# Shaping a helical minibinder to an Rrf2 family protein

A tyrosine sits near the N-terminus of the target, an Rrf2 family protein from Alphaproteobacteria, on a helix that mixes charged and nonpolar side chains. A 94-residue minibinder addresses this site with two helices. All structures and binding effects here are computed estimates that only experiments could confirm.

Target: MLKVNKLTDYAVVVLCDLLRGDRLRSAADLSQSSGVPLPTVSKILKQLARTGILQSARGVNGGYGFGRPPAEISMAEVIEALEGPIAVTGCVEDSGESCEFIHQCPMSGHWNAVNVAIRQSLDGVRLIEMLPEARFMDPDDLNRVIAERHAAAMQA

Starting binder: GEELSEEEIIEVIEILAELIKEAYEDFLDVLDEIYQYEAGPDNEDDDDEDRKFYQYNYRQLYSYWIRLRILFIALRKLRRQLSSSSSSKRRHHH

Modelled complex:
């Protein structure tokens, strides 16, 4: 089941738009700038806010911002917030309908180890690396710029 | 987390490579849809249909490009992990 579905792909687009700004953003603003339909953006923002990846604030200057330092957010966390546990097969303990006799399957422990390994590799991918401009920036400069934007958004 | 064996790392690399191939094929399918739409006969006066088509298909194209970036970054980092492991084994030869 490790197929990154379109919800996660759209979420990266929206989150990259959010990373570029220094203010809280409304779902309508993010929909306009990202080109992702408003219902999809609203769903993404709500789901990410439930996990603390994003936070929302009410008021004239309200909207969505990051709930934690953006440089600390991994792609594994984003995927899991939107799609549930990362897995490549249906023949694991949590998907018993796919394999009726899972403990009789000689490969069941192997697929659990593989799923853990895939999650670890995705956990090593930082959200901020998904910015197209990230590959042209020194990592320390990228981290500093992103942290400054986040701090500015939280002061509003 | 427990460190992965070299064999586990190689298997994950192979799985990531297959996922990349699948995402790349999906990306090419979207490009082909765009090409076929542009090569089709007269659609000059239907601006709303054109706008909806391009909005949808360019968004799909960008979405698959994002997926490829996630997978390539993960693969690259995992290959670096394998190289470090192999170097350690070579230095430990007798």
């Amino acid at each position: 089941m490790l197929k990154v579905n379109k919800l996660t792909d759209y979420a990266v687009v929206v989150l990259c738009d959010l990373l570029r700004g220094d203010r809280l953003r409304s779902a309508a603003d993010l929909s306009q700038s990202s080109g992702v339909p408003l219902p999809t953006v609203s769903k993404i923002l709500k789901q990410l806010a439930r996990t603390g990846i994003l936070q929302s604030a009410r008021g004239v200057n309200g909207g969505y911002g990051f709930g934690r330092p953006p440089a600390e957010i991994s792609m594994a966390e984003v995927i899991e917030a939107l799609e549930g546990p990362i897995a490549v097969t249906g023949c694991v303990e949590d998907s018993g309908e796919s394999c009726e006799f899972i403990h009789q399957c000689p490969m069941s422990g192997h697929w659990n180890a593989v799923n853990v390994a895939i999650r670890q590799s995705l956990d090593g991918v930082r959200l901020i690396e998904m910015l197209p401009e990230a590959r042209f920036m020194d990592p320390d400069d990228l981290n500093r710029v992103i942290a400054e934007r986040h701090a500015a958004a939280m002061q509003a | 987390g427990e460190e992965l064996s070299e064999e586990e790392i190689i298997e994950v690399i192979e799985i990531l490579a297959e996922l990349i191939k699948e995402a790349y094929e999906d990306f090419l399918d979207v490009l082909d849809e765009i090409y076929q739409y542009e090569a089709g006969p007269d659609n000059e006066d239907d601006d709303d249909e054109d706008r909806k088509f391009y909005q949808y298909n360019y968004r799909q194209l960008y979405s698959y490009w994002i997926r490829l970036r996630i997978l390539f970054i993960a693969l690259r980092k995992l290959r670096r992990q394998l190289s470090s492991s192999s170097s350690s084994k070579r230095r430990h030869h007798h």

Each variant is compared with the template, the best design so far. Replacements are always in the binder, and the partners they touch belong to the target.

## Helix 2 and the target's Tyr10 helix

Y62K+I66M+I70E alters a nonpolar row: binder Tyr62 rests on target Val13, Ile66 on Val12 and Val13, and Ile70 on Met75 and Met130. The variant is predicted to bind far worse, and no reliable complex emerges. Forcing a glutamate between methionines is a plausible cause, since burying charge is costly.

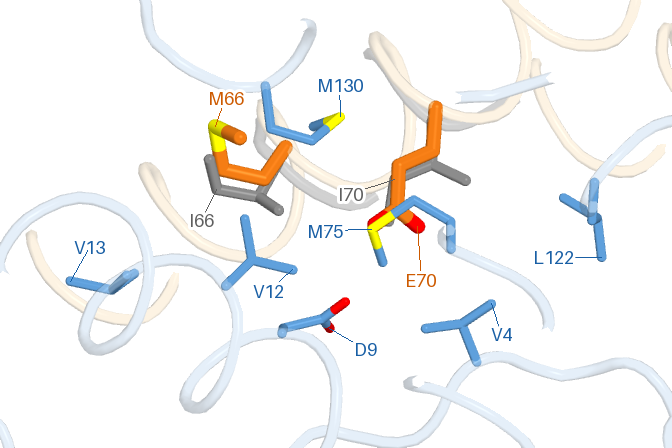
I70E and I66M overlaid on the earlier pose near target Val12, Val13, Met75 and Met130, with old side chains gray, new ones orange and target residues blue. Each close-up shows one of several predicted models, with close polar atoms joined by dashes; the description keeps to bonds found in a majority of the models.

In E2D+L4I+R67K, binder Glu2 grazes target Gln120, Leu4 lies on Ala117, and Arg67 forms a salt bridge with Asp9 and a hydrogen bond to the Val4 backbone. Predicted affinity is essentially unchanged, and the template stays. Ile4 and Lys67 reproduce the old contacts, as befits conservative replacements, although Asp2 has no steady partner and a few contacts elsewhere lapse.

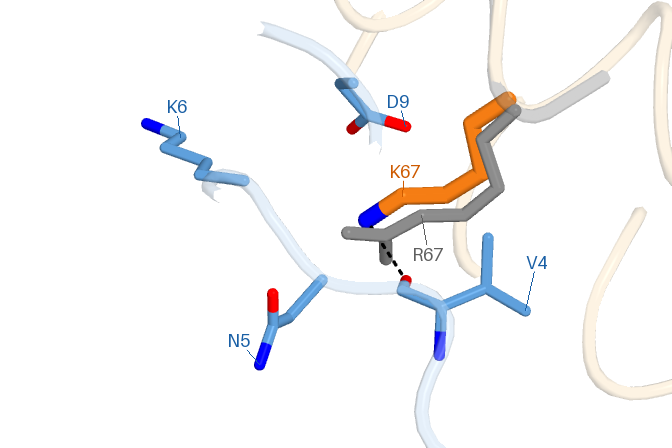
R67K beside target Val4, Lys6 and Asp9.

E8V+I66Y replaces binder Glu8, which brushes target Ala113, and Ile66, over Val12 and Val13. It is predicted to bind better and becomes the template. Val8 settles against Ala113, while Tyr66 keeps both valines and also reaches Cys16 and Met130. Binder Tyr62 leaves Val13, and Ser63 loses its hydrogen bond to Asp9. Fuller nonpolar coverage probably outweighs these losses, though either replacement could be responsible.

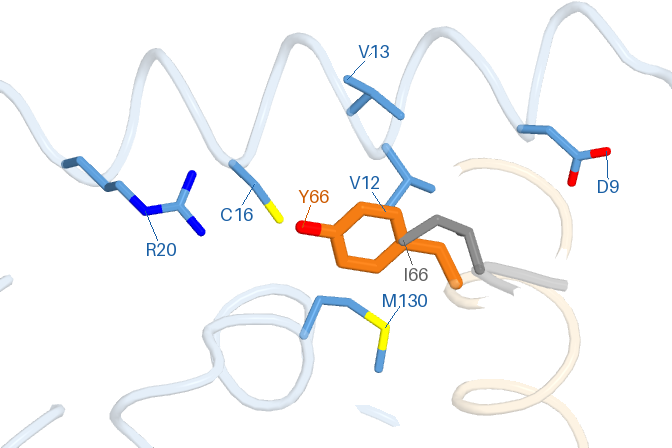
I66Y among target Val12, Val13, Cys16 and Met130.

V12F+S63W+A74F enlarges three small residues: binder Val12 against target Ala117 and Ile118, Ser63 against Asp9 and Tyr10, and Ala74 against Ser121. Predicted affinity falls sharply, with no trustworthy placement of the binder. These positions probably lack room for rings.

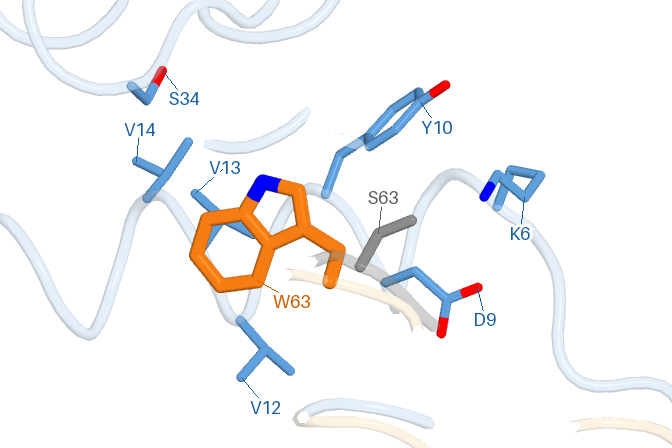
S63W overlaid on the earlier pose near target Asp9 and Tyr10.

E11F+S63D+Y66M changes binder Glu11, which hydrogen-bonds to target His110 and touches Val114, along with Ser63 by Asp9 and Tyr66 on the patch around Val13. It ranks far worse and finds no dependable pose. Asp63 may repel target Asp9, and the variant also gives up a hydrogen-bonding partner and the broad tyrosine ring.

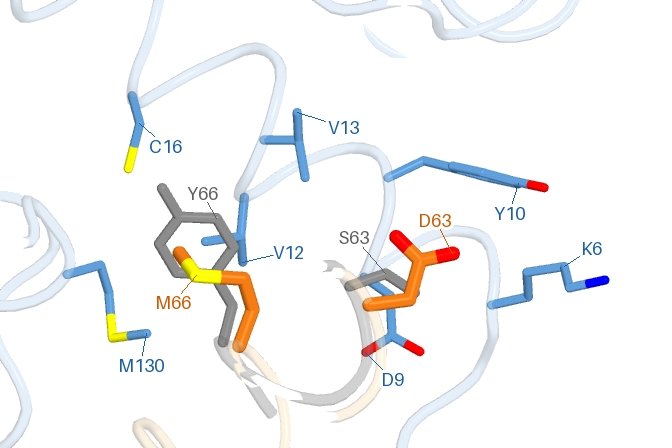
Y66M and S63D near target Asp9, Tyr10, Val13 and Met130.

## The target helix bearing Ile118 and Ser121

E2S+I15L+A74S involves binder Glu2 near target Gln120, Ile15 on Ile118, and Ala74 on Ser121. It is predicted to weaken binding greatly. All three new residues only skim the target, Leu15 included. The loss is large for such mild changes, suggesting that exact shape matters at position 15 or 74.

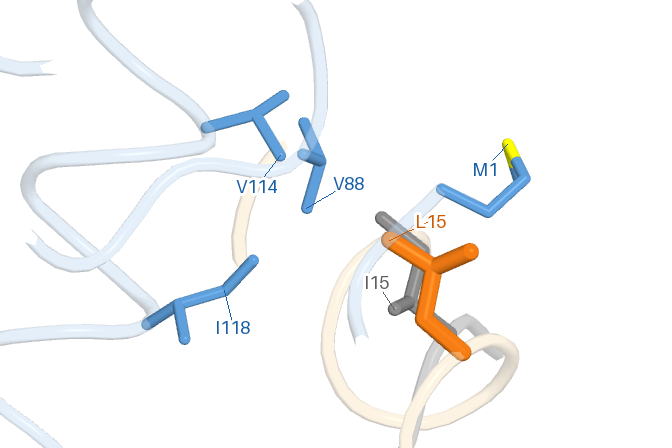
I15L near target Met1, Val114 and Ile118.

V12W+I15W puts tryptophans where binder Val12 and Ile15 both meet target Ile118. The variant underperforms badly in silico and yields no credible complex. The surface is nonpolar, but two indole rings probably hold the helices apart.

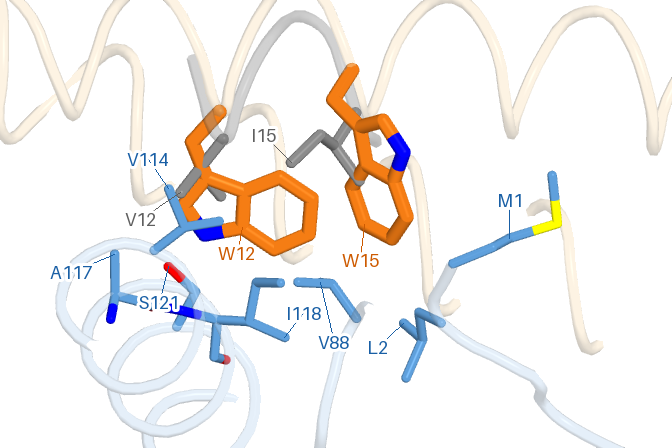
V12W and I15W around target Val114, Ala117 and Ile118.

G1D+A74P replaces binder Gly1, which has no lasting partner, and Ala74, on target Ser121. It ranks worse. Asp1 stays free, and Pro74 touches Val125 as well as Ser121. Proline cannot donate a backbone hydrogen bond, so strain in helix 2 may outweigh the added contact.

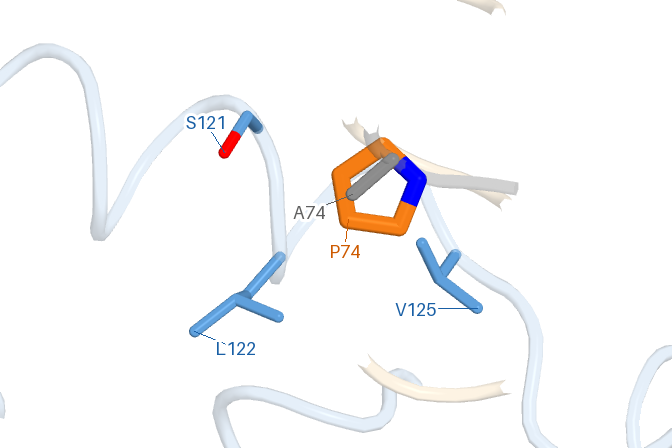
A74P beside target Ser121, Leu122 and Val125.

## The target loops around Gly35 and Val125

In R59H+I73F, binder Arg59 lies along target Tyr10 and Val36 and hydrogen-bonds to the Gly35 backbone, while Ile73 touches Val125 and Glu129. Predicted affinity falls. His59 preserves these contacts and Phe73 adds Met130, but binder Lys77 loses its salt bridge to Glu129. That loss may contribute, as may giving up arginine's charge.

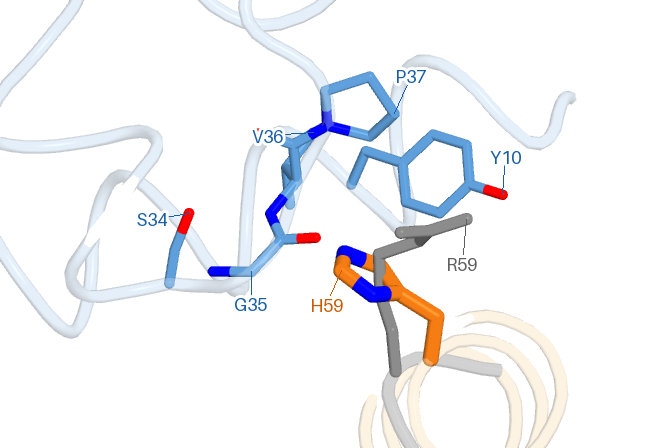
R59H by target Tyr10, Gly35 and Val36.

E11D+I15E+I73V alters binder Glu11 at target His110, Ile15 at Ile118, and Ile73 at Val125. It is predicted to bind much worse, and its pose is unresolved. A carboxylate against Ile118 is the likeliest problem, though shortening the other two side chains could also cost contact.

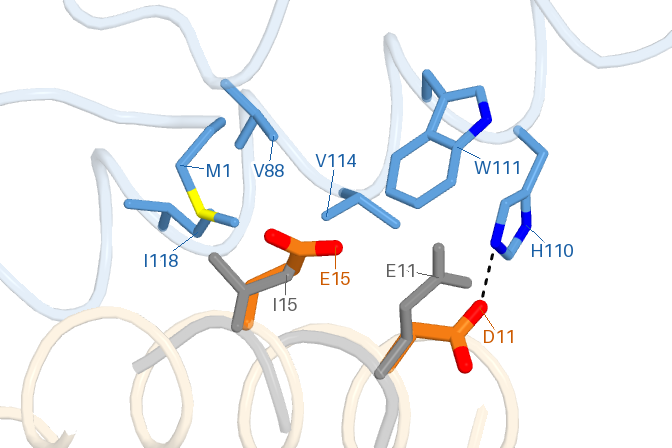
E11D and I15E near target His110, Val114 and Ile118.

## Polar residues along helix 2

Q55A+S63H+Y66K replaces binder Gln55, which grazes target Gly35, Ser63 beside Asp9 and Tyr10, and Tyr66 over Val12 and Val13. It ranks far worse, without a convincing docked arrangement. Lysine would bring charge onto a nonpolar patch, and histidine may crowd the space that serine fits.

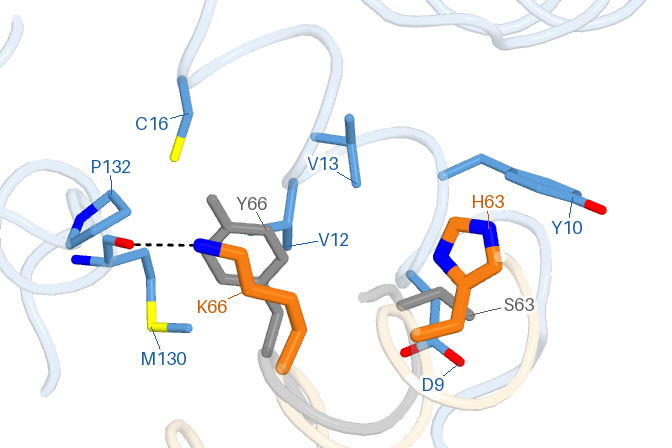
Y66K and S63H near target Asp9, Tyr10, Val12 and Val13.

E2W+R67Y+A74V changes binder Glu2 by target Gln120, Arg67 paired with Asp9, and Ala74 on Ser121. Predicted affinity drops steeply, and the binder's position is uncertain. Unlike the tolerated lysine, Tyr67 cannot form the salt bridge, and branched Val74 may be too bulky.

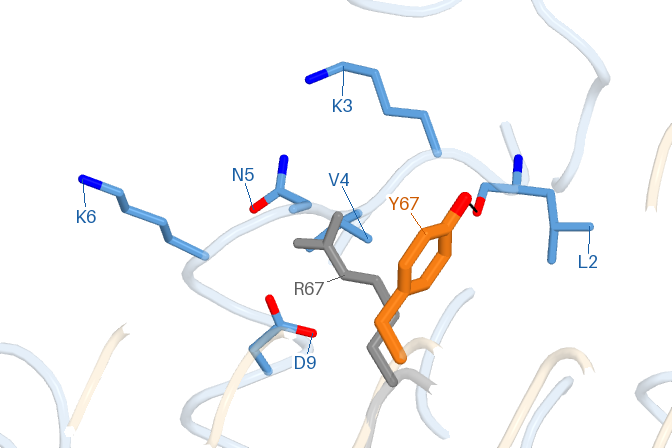
R67Y near target Val4, Lys6 and Asp9.

In I15L+L16K+K77N, binder Ile15 meets target Ile118, Leu16 brushes Ser121, and Lys77 bonds to the Gly124 backbone and pairs with Glu129. The variant underperforms heavily in silico, with no secure pose. Asn77 lacks lysine's reach and charge, but Leu15 also appeared in an earlier large loss, so the cause remains open.

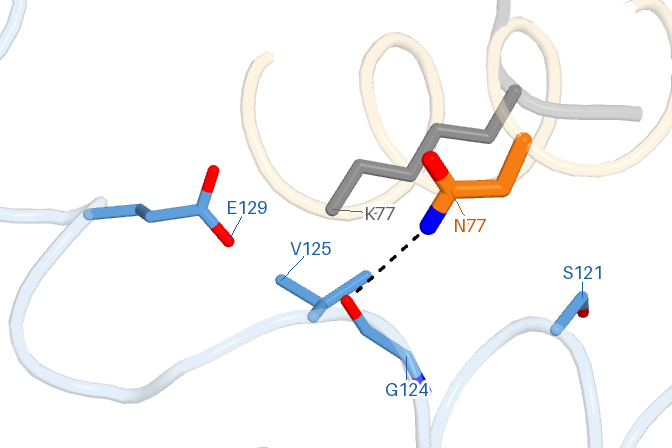
K77N near target Gly124, Val125 and Glu129.

## Helix 1 and the interface margins

L4F+L31V+Y62L replaces binder Leu4, on target Ala117, and Leu31 and Tyr62, neither of which has a steady partner in this template. It is predicted to bind far better and is the new template. Phe4 spreads across Val116, Ala117 and Gln120, Leu62 reaches Val13, and Val31 stays clear of the target. The backbone of binder Glu2 also gains a hydrogen bond to Gln120, while Arg67 loses its bond to Val4. A ring in a flexible loop may cover this surface better than leucine or isoleucine, though Leu62 could share the credit.

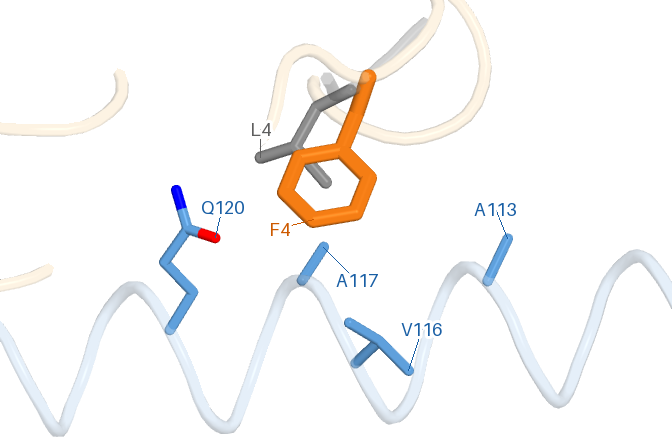
L4F against target Val116, Ala117 and Gln120, with the old binder overlaid on the new pose.

L19R+L61F+W65F changes binder Leu19, on target Leu2, and Leu61 and Trp65, both without lasting target contacts. It is predicted to weaken binding. Arg19 touches Met1 and Leu2 and hydrogen-bonds to the Leu2 backbone, while neither phenylalanine engages. Contacts increase, so they do not explain the decline.

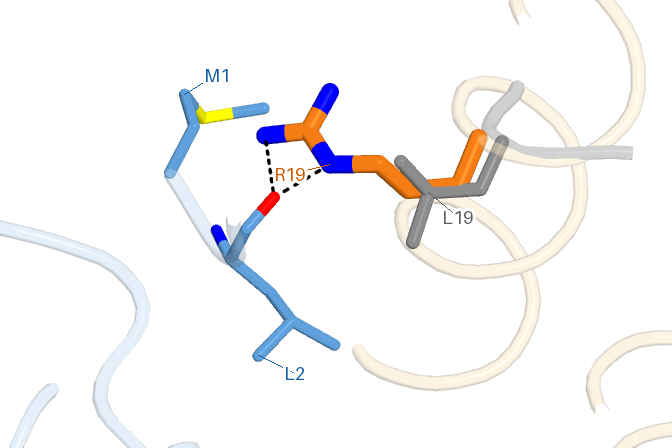
L19R beside target Met1 and Leu2.

In L19F+L28P+R59M, binder Leu19 again starts on target Leu2, Leu28 has no regular partner, and Arg59 lies on Tyr10 and Val36. The variant ranks far worse. Phe19 adds Val88, Met59 adds Gly35, and Pro28 makes no steady contact. With the old partners retained, proline disrupting helix 1 is a reasonable suspect.

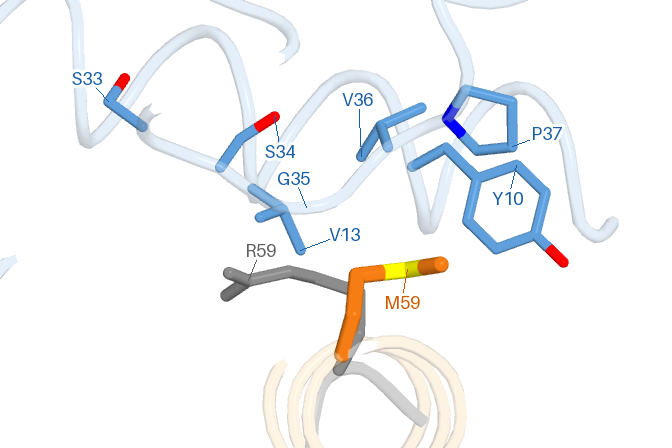
R59M by target Tyr10, Gly35 and Val36.

V12A+A23T+L28D trims binder Val12, which touches target Val114 and Ile118, and replaces the unengaged Ala23 and Leu28. Predicted affinity rises, and the variant becomes the template. Ala12 keeps Ile118, Thr23 remains free, and Asp28 forms a salt bridge with Arg149. Binder Tyr24 and Phe27 also engage the target's C-terminal helix. The new charge pair, perhaps with closer seating at position 12, seems to outweigh the lost Glu11 hydrogen bond, Lys77 salt bridge and Leu62 contact with Val13.

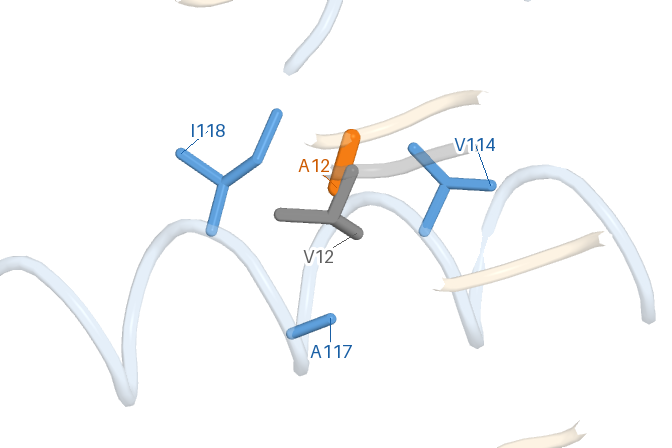
V12A near target Val114, Ala117 and Ile118.

## The whole interface

The best design carries E8V+I66Y, L4F+L31V+Y62L and V12A+A23T+L28D. It is predicted to bind far better than the start, with a confidently modelled interface.

Final binder: GEEFSEEVIIEAIEILAELIKETYEDFDDVVDEIYQYEAGPDNEDDDDEDRKFYQYNYRQLLSYWYRLRILFIALRKLRRQLSSSSSSKRRHHH

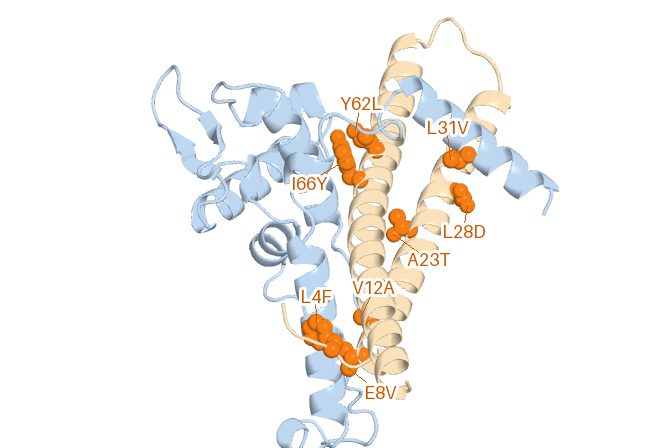
The final complex, with the target pale blue, the binder pale orange and side chains that differ from the start as orange spheres.

Because replacements came in groups, preferences at single positions are inferences. The predictions favor nonpolar coverage of two target surfaces. Binder Tyr66 and Ile70 cover the patch formed by Val12, Val13, Cys16, Met75 and Met130, while Phe4, Val8, Ala12 and Ile15 follow the helix from Ala113 to Gln120. Rings suit binder positions 4 and 66, whereas small residues suit 12, 63 and 74.

Around these surfaces, the predictions favor a positive residue at binder position 67 for target Asp9, arginine at 59 along Tyr10, and aspartate at 28 for Arg149. In the final model, binder Phe27, Val31, Leu61, Leu62 and Trp65 extend the nonpolar contact onto the target's C-terminal segment.

The features to avoid, by these predictions, are charges at binder positions 15, 66 and 70, bulk at 12, 15, 63 and 74, and proline within either helix.